The target is a multi-ubiquitin domain-containing protein from Paracoccus, possibly a single domain of it.

Target sequence: MEEELKMREIGRINCEDIDHNPYMVVKLREAVSLTPMGGRRQQMDGGYEYRLSNGSPATPVGPGDKCFKVAGSGTIIQRKG

Starting antibody Fv: VH: EVQLVESGGGLVQPGGSLRLSCAASGFTVRNHEIHWVRQAPGKGLEWVGLILLKFDLIIYDPKFQDRATISADNSKNTAYLQMNSLRAEDTAVYYCARSENNHILYWGQGTLVTVSS VL: DIQMTQSPSSLSASVGDRVTITCRASRDILKMLNWYQQKPGKAPKVLIYYADRLGEGVPSRFSGSGSGTDYTLTISSLQPEDFATYYCLQEGGVYPTFGQGTKVEIK

Modelled complex:
Amino acid sequence: MEEELKMREIGRINCEDIDHNPYMVVKLREAVSLTPMGGRRQQMDGGYEYRLSNGSPATPVGPGDKCFKVAGSGTIIQRKG
Amino acid sequence: EVQLVESGGGLVQPGGSLRLSCAASGFTVRNHEIHWVRQAPGKGLEWVGLILLKFDLIIYDPKFQDRATISADNSKNTAYLQMNSLRAEDTAVYYCARSENNHILYWGQGTLVTVSS
Amino acid sequence: DIQMTQSPSSLSASVGDRVTITCRASRDILKMLNWYQQKPGKAPKVLIYYADRLGEGVPSRFSGSGSGTDYTLTISSLQPEDFATYYCLQEGGVYPTFGQGTKVEIK
Repeated sequence: MEEELKMREIGRINCEDIDHNPYMVVKLREAVSLTPMGGRRQQMDGGYEYRLSNGSPATPVGPGDKCFKVAGSGTIIQRKG
Repeated sequence: EVQLVESGGGLVQPGGSLRLSCAASGFTVRNHEIHWVRQAPGKGLEWVGLILLKFDLIIYDPKFQDRATISADNSKNTAYLQMNSLRAEDTAVYYCARSENNHILYWGQGTLVTVSS
Repeated sequence: DIQMTQSPSSLSASVGDRVTITCRASRDILKMLNWYQQKPGKAPKVLIYYADRLGEGVPSRFSGSGSGTDYTLTISSLQPEDFATYYCLQEGGVYPTFGQGTKVEIK
């Protein structure tokens, strides 16, 4: 039996700051796969994480996946399109 | 020179409403985070919310979300805080402030709101 | 939702004393913590941002340190103009929150 505890990339979001500098936000999902003895397999989705392509964390702010605050710099970036 | 000037404070009865203005000069309101912070007499600072107009982004402390509305009018270079259903505990000096380099740096002088019968 | 616990709530000190004020966050705020000074009747003034960066024009006797959940403001040699109330502000969460404040009074 293996328990899977790793983050999976499920999307990429092109973003810009107020000066139109480009950013790439990678959306990750923590997946926990539980395989009980002799029973039905159950997979549960974990929470979401966001990070820049350079690895820096990003915190979603406001509704949806539209705006983020970049850790360390505190820059607010917005999804293009 | 960056300046922010709050106005619209005064005496309001409980249950009333008030709209505060934050007139900005030396920068364009649309392009910056504008924060509202309040302080009851003899008490600490309390963050209320922010607007970043360019991104259509408004964030509130959940404590205020049902009674506060933050907006901005870029043509007047002015941000606003509307407070409804006012109570005595909403008596405070209300500041507007602007971030720079990812921290709140420029503050207005504050405007006093007194909620009293 | 990030809770800030600031301590002490007040302290008395003499000119020349070393003063230490702490803030603890309920979770990691990635050094996104600022320190503000406020004198009676005035708006707050930034001292330290990003945990340890000195604000422009701020005297070097002020310093900040910390990471993760625990942060400290230090005044190395208290001056008469430093008697004020000090606040931390976290910006690591979805919305900022202030600590309760620390009033520094003359002994």

All structures and binding outcomes here are computed, and none comes from a measurement.

## Round 1: HC L57M and I59R

In CDR-H2 (each chain is numbered sequentially), HC L57 rests against target V61, C67 and I76, and HC I59 against V61. With L57M and I59R, the design is a much poorer predicted binder. No reliable pose emerges. A charged arginine may suit this hydrophobic patch badly, though the methionine could also be responsible.

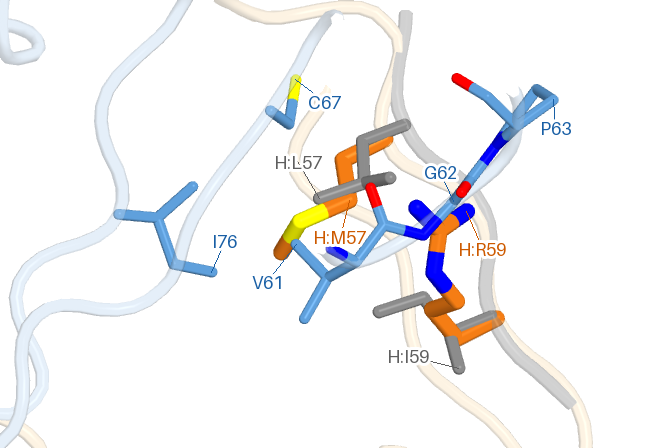
HC L57M and I59R overlaid on the earlier pose near target V61, C67 and I76, with old side chains gray, new ones orange and target residues blue. Each close-up shows one of several predicted models, with close polar atoms joined by dashes; the text counts only contacts that most of the models share.

## Round 2: HC F55Y and I59L

HC F55 contacts target D17, I18, C67, I76, I77 and Q78, and makes a backbone hydrogen bond to Q78. It becomes tyrosine, while HC I59, beside V61, becomes leucine. Conservative as they look, these mutations give a far poorer predicted binder, with no dependable pose. There may be little room for an extra hydroxyl or different branching.

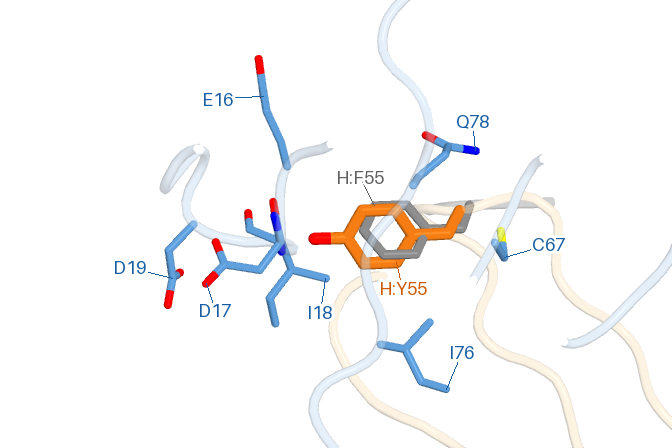
HC F55Y overlaid on the earlier pose among target D17, I18, C67, I76 and Q78.

## Round 3: HC L52Y and LC V94E

HC L52 touches target I18 and I76, while LC V94 in CDR-L3 grazes T59, P60 and V61. The double mutant is about as good a predicted binder as the start, which remains the running best.

The pose shifts. HC Y52 only brushes I76, while LC E94 meets P60, G62 and P63 and forms a backbone-to-backbone hydrogen bond with G62. HC E33 trades I76 for a salt bridge with K69, and HC F55 loses D17 and I77. Gains and losses plausibly cancel.

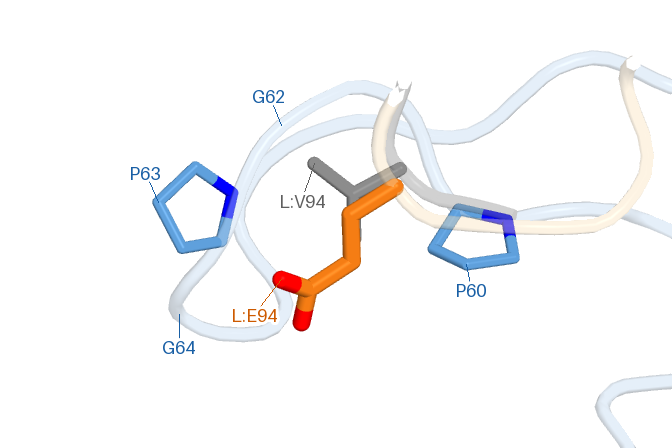
LC V94E near target P60, G62 and P63, with the old binder overlaid on the new pose.

## Round 4: HC K54E and LC G92E

HC K54 lies against target I18, and LC G92 has only a glancing contact with T59. Putting glutamate at both makes a much better predicted binder, and this becomes the running best.

HC E54 keeps the I18 contact, and LC E92 hydrogen-bonds to the backbone of G72. LC L30 now reaches G72, LC M32 reaches S73, and HC D56 forms a salt bridge with K66. HC L52 loses I18, and HC F55 loses its hydrogen bond to Q78. A firmer hold on the target's A71–G74 loop may explain the gain, but the two mutations cannot be credited separately.

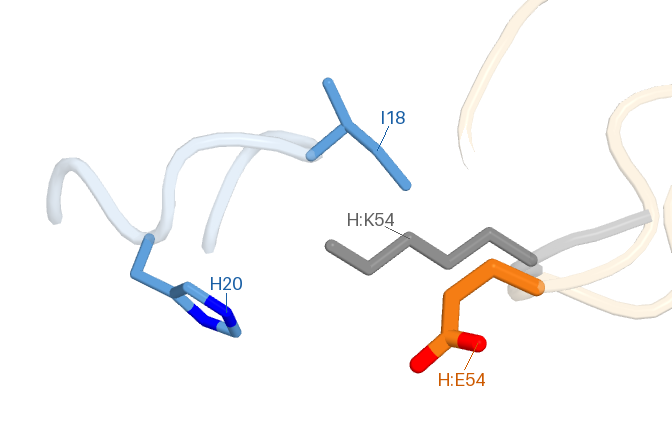
HC K54E beside target I18 and H20.

## Round 5: HC L52N and L57I

Both HC leucines touch target I76, and L57 also meets V61 and C67. The result is a far poorer predicted binder than the running best, and its placement is uncertain. Asparagine removes hydrophobic surface and isoleucine branches closer to the backbone, so either could spoil the fit around I76.

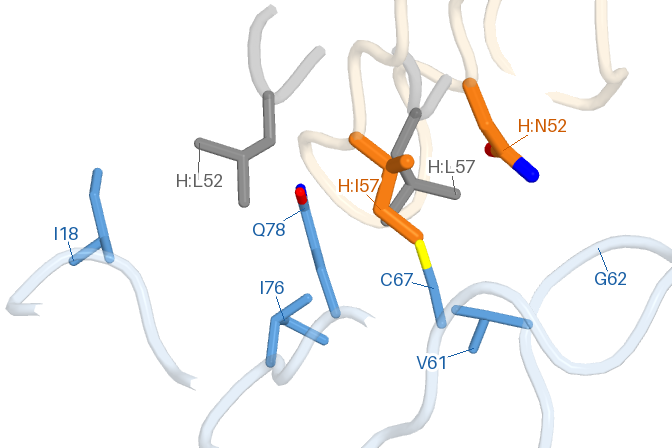
HC L52N and L57I near target I18, V61, C67 and I76.

## Round 6: LC E92N and G93K

LC E92 hydrogen-bonds to the backbone of target G72, and the backbone of LC G93 bonds to K69. Mutating both yields a much poorer predicted binder. N92 bonds to T59 instead, and K93 merely skims that residue. CDR-L3 thus loses both links, perhaps because asparagine is too short or because lysine crowds the glycine's place near the positive K69.

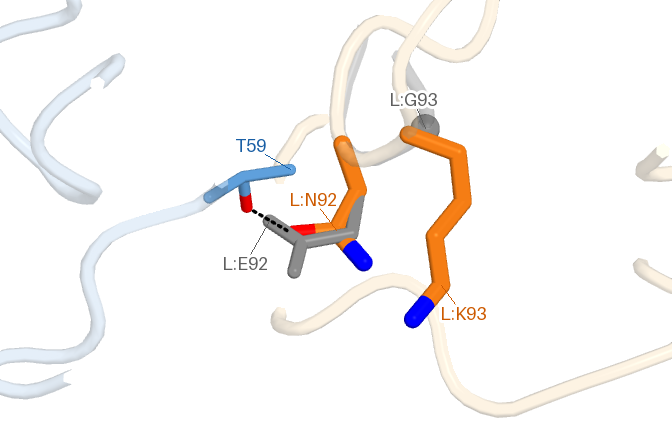
LC E92N and G93K near target T59, with the old binder overlaid on the new pose.

## Round 7: HC E54Q and LC L30F

HC E54 touches target I18, and LC L30 in CDR-L1 covers A71 and G72. This variant is neither a better nor a poorer predicted binder, so the running best stands.

Q54 keeps I18 and adds a hydrogen bond to its backbone, while F30 retains only G72. HC F55 regains its bond to Q78, and the salt bridge from HC D56 to K66 disappears. Neither that bridge nor a negative charge at HC 54 seems essential.

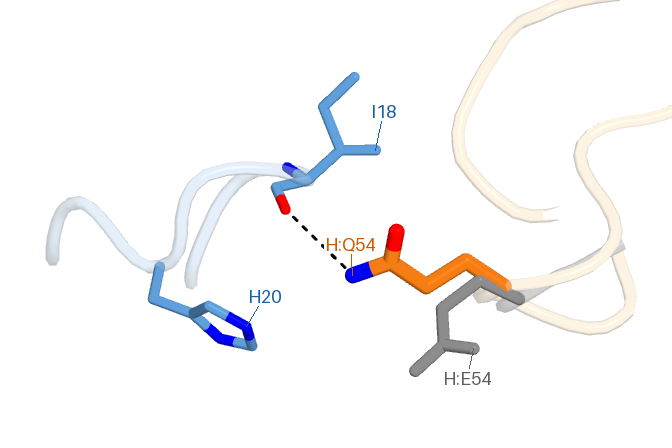
HC E54Q beside target I18 and H20.

## Round 8: LC M32Y and E92S

LC M32 sits against target G72 and S73, next to the hydrogen bond from LC E92 to G72. With tyrosine and serine here, the design is a poorer predicted binder. Both new residues keep those contacts, so local packing explains little. Elsewhere, LC L30 loses A71 and HC D56 loses its bridge to K66. The missing glutamate charge near target K69 might also matter.

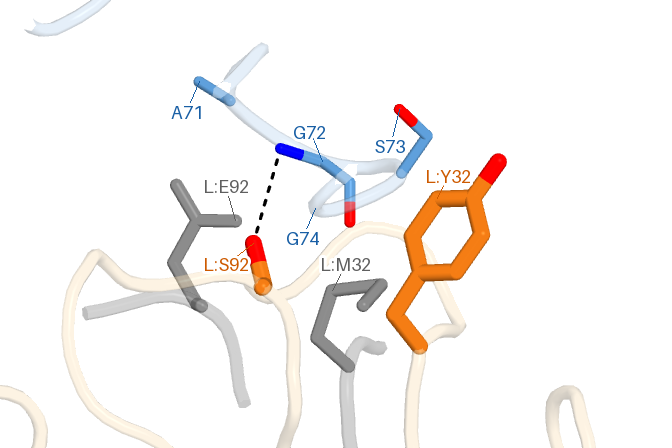
LC M32Y and E92S along target A71, G72, S73 and G74.

## Round 9: LC L30F and E92I

LC L30 contacts target A71 and G72, and LC E92 bonds to the G72 backbone. A far poorer predicted binder results, with no trustworthy pose. Since L30F is tolerated in round 7, suspicion falls on E92I, whose side chain has neither charge nor hydrogen-bonding groups.

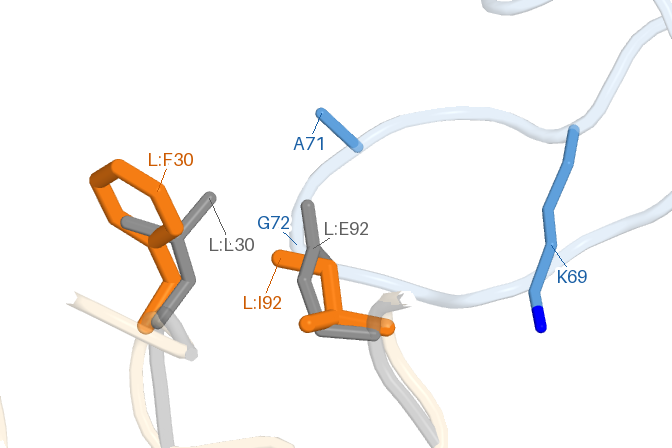
LC L30F and E92I overlaid on the earlier pose near target K69, A71 and G72.

## Round 10: HC L57W and LC M32N

HC L57 fills the space by target V61, C67 and I76, while LC M32 touches G72 and S73. The pair makes a much poorer predicted binder that cannot be placed with confidence. Tryptophan may be too large for a site shaped to leucine, although the LC mutation may contribute.

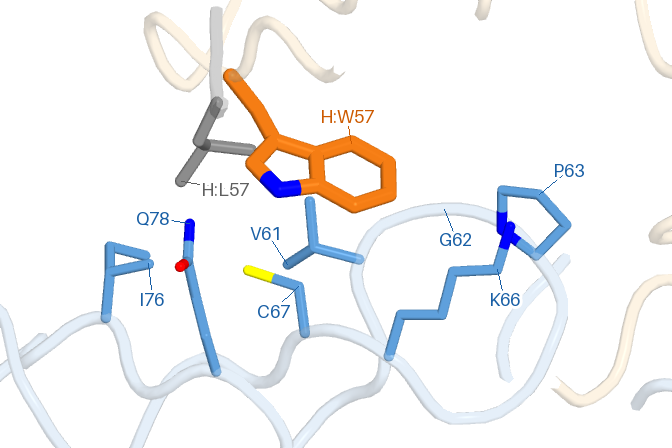
HC L57W near target V61, C67 and I76.

## Round 11: HC E33Y and L52S

HC E33 in CDR-H1 lightly touches target G74 and I76, and HC L52 leans on I76. This design is a far poorer predicted binder. Y33 reaches I18 and I76, but S52 only grazes I18, and HC F55 loses C67. The new ring apparently cannot replace the leucine, and may itself disturb the neighboring packing.

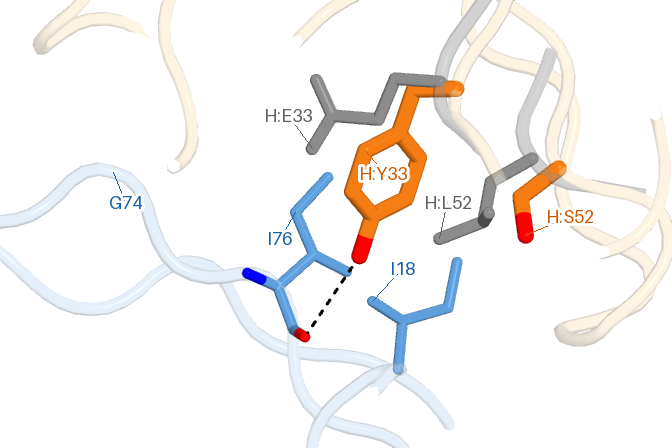
HC E33Y and L52S near target I18, G74 and I76.

## Round 12: LC L30F and M32G

LC L30 lies on target A71 and G72, and LC M32 on G72 and S73. As a predicted binder, the variant is roughly level with the running best and is not kept. F30 contacts P57 and A71, while G32 hardly reaches G72. LC Y50 settles against G72, perhaps compensating, although HC N102 loses its hydrogen bond to S73. The methionine appears dispensable in this combination.

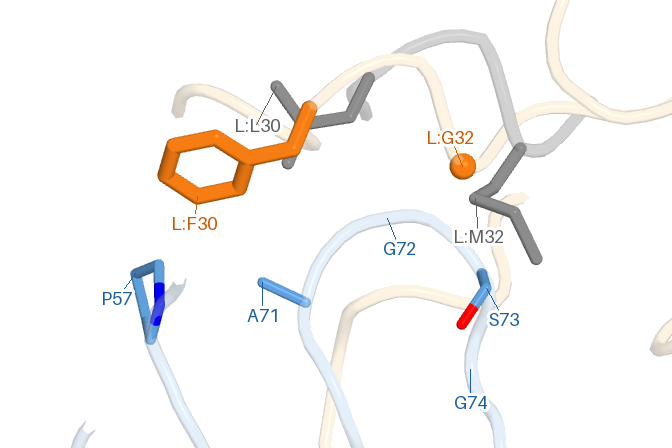
LC L30F and M32G near target P57, A71, G72 and S73.

## Round 13: HC F55L and N102S

HC F55 spans target D17, I18, C67 and I76–Q78, with a backbone hydrogen bond to K66. HC N102 in CDR-H3 bonds to T75 and the S73 backbone. Shrinking both gives a much poorer predicted binder, without a credible pose. Leucine probably covers less than the ring, and serine may fall short of the asparagine's partners.

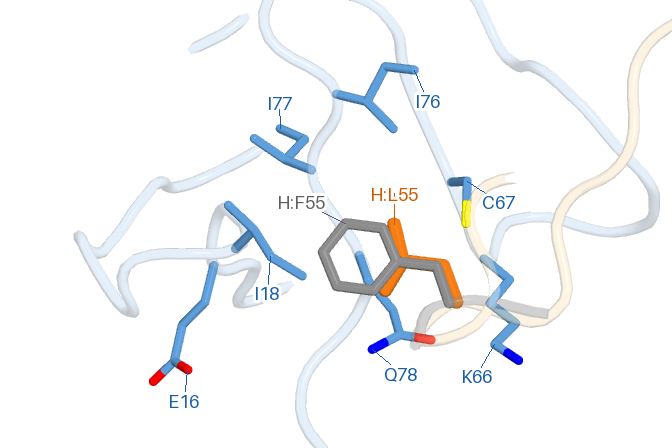
HC F55L overlaid on the earlier pose among target I18, C67, I76 and Q78.

## Round 14: HC L57H and I59W

HC L57 meets target V61, C67 and I76, and HC I59 adjoins V61. With rings at both positions, the design is a far poorer predicted binder, and no pose is convincing. Together with the other replacements here, this suggests that the patch needs a particular aliphatic shape.

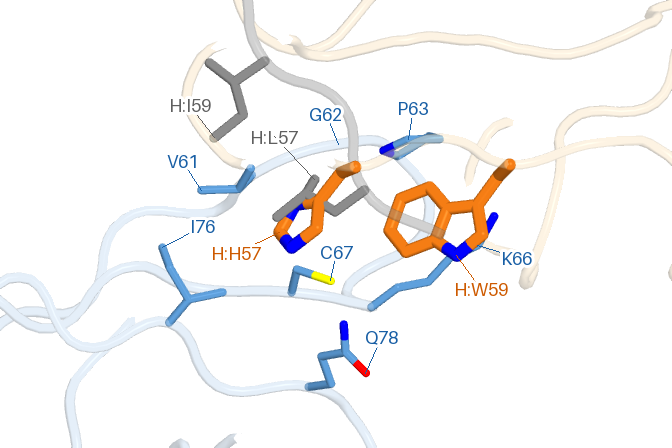
HC L57H and I59W near target V61, C67 and I76.

## Round 15: HC N102G and LC Y50L

HC N102 bonds to target S73 and T75, while LC Y50 in CDR-L2 just brushes G72. The outcome is a poorer predicted binder. LC L50 stays marginal, HC G102 only skims S73–T75, and LC L30 loses A71 and G72. HC H103 picks up a bond to the S73 backbone, which may partly offset the missing amide.

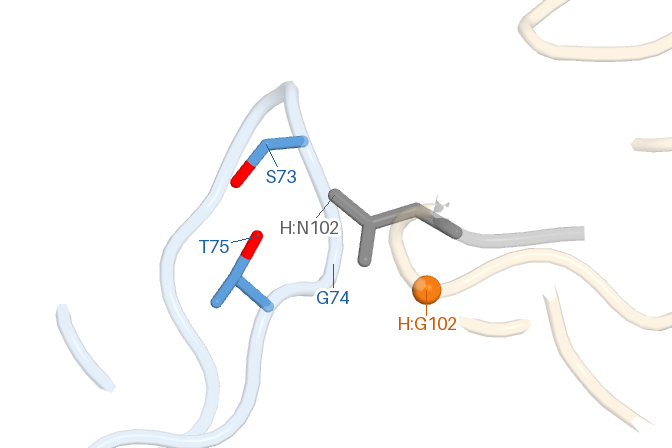
HC N102G beside target S73, G74 and T75.

## Round 16: LC M32R and P96D

LC M32 contacts target G72 and S73, whereas LC P96 in CDR-L3 has no stable target contact. These mutations produce a better predicted binder, which becomes the running best.

R32 stretches along G72, S73 and G74 and hydrogen-bonds to the S73 backbone. It also approaches the like-charged K69, which D96 lightly touches. Arginine's reach plausibly improves the hold on the loop while aspartate eases the repulsion, but neither is tested alone.

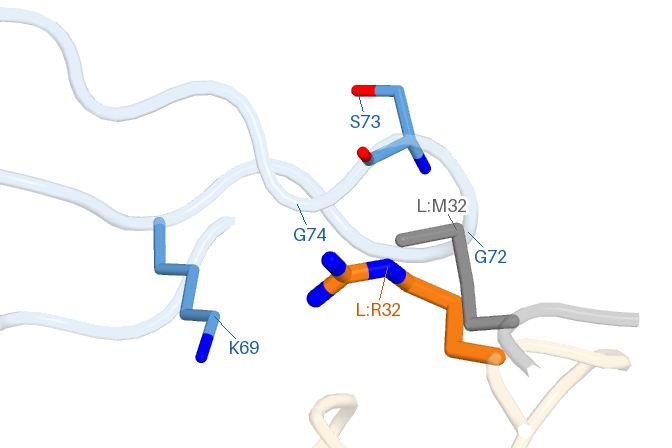
LC M32R beside target K69, G72, S73 and G74.

## What the predictions favor

The best design overall carries HC K54E with LC M32R, G92E and P96D. It is a much better predicted binder than the start, with a confidently modelled interface.

Final sequence: VH: EVQLVESGGGLVQPGGSLRLSCAASGFTVRNHEIHWVRQAPGKGLEWVGLILLEFDLIIYDPKFQDRATISADNSKNTAYLQMNSLRAEDTAVYYCARSENNHILYWGQGTLVTVSS VL: DIQMTQSPSSLSASVGDRVTITCRASRDILKRLNWYQQKPGKAPKVLIYYADRLGEGVPSRFSGSGSGTDYTLTISSLQPEDFATYYCLQEEGVYDTFGQGTKVEIK

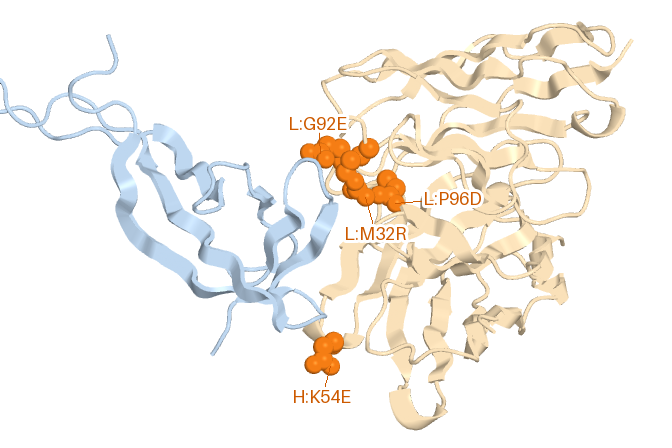
The final complex, with the target pale blue, the binder pale orange and side chains that differ from the start as orange spheres.

Against the hydrophobic patch of target I18, V61, C67 and I76, the predictions favor keeping HC F55, L57 and I59, with a sizeable hydrophobic residue at HC 52. Every pair that changes 55, 57 or 59 is a much poorer predicted binder, even with similar side chains. HC 54, beside I18, accepts glutamate or glutamine.

Along target G72–T75, they favor polar side chains that reach hydrogen-bonding partners: HC N102, LC E92 and LC R32, the last paired with LC D96. LC E91 and G93 hold K69 through their backbones, and LC 30 accepts leucine or phenylalanine.

The changes to avoid are reshaping the CDR-H2 hydrophobic cluster, shortening HC N102, and putting a short or nonpolar residue at LC 92. Because all mutations come in pairs, these position-by-position preferences remain inferences.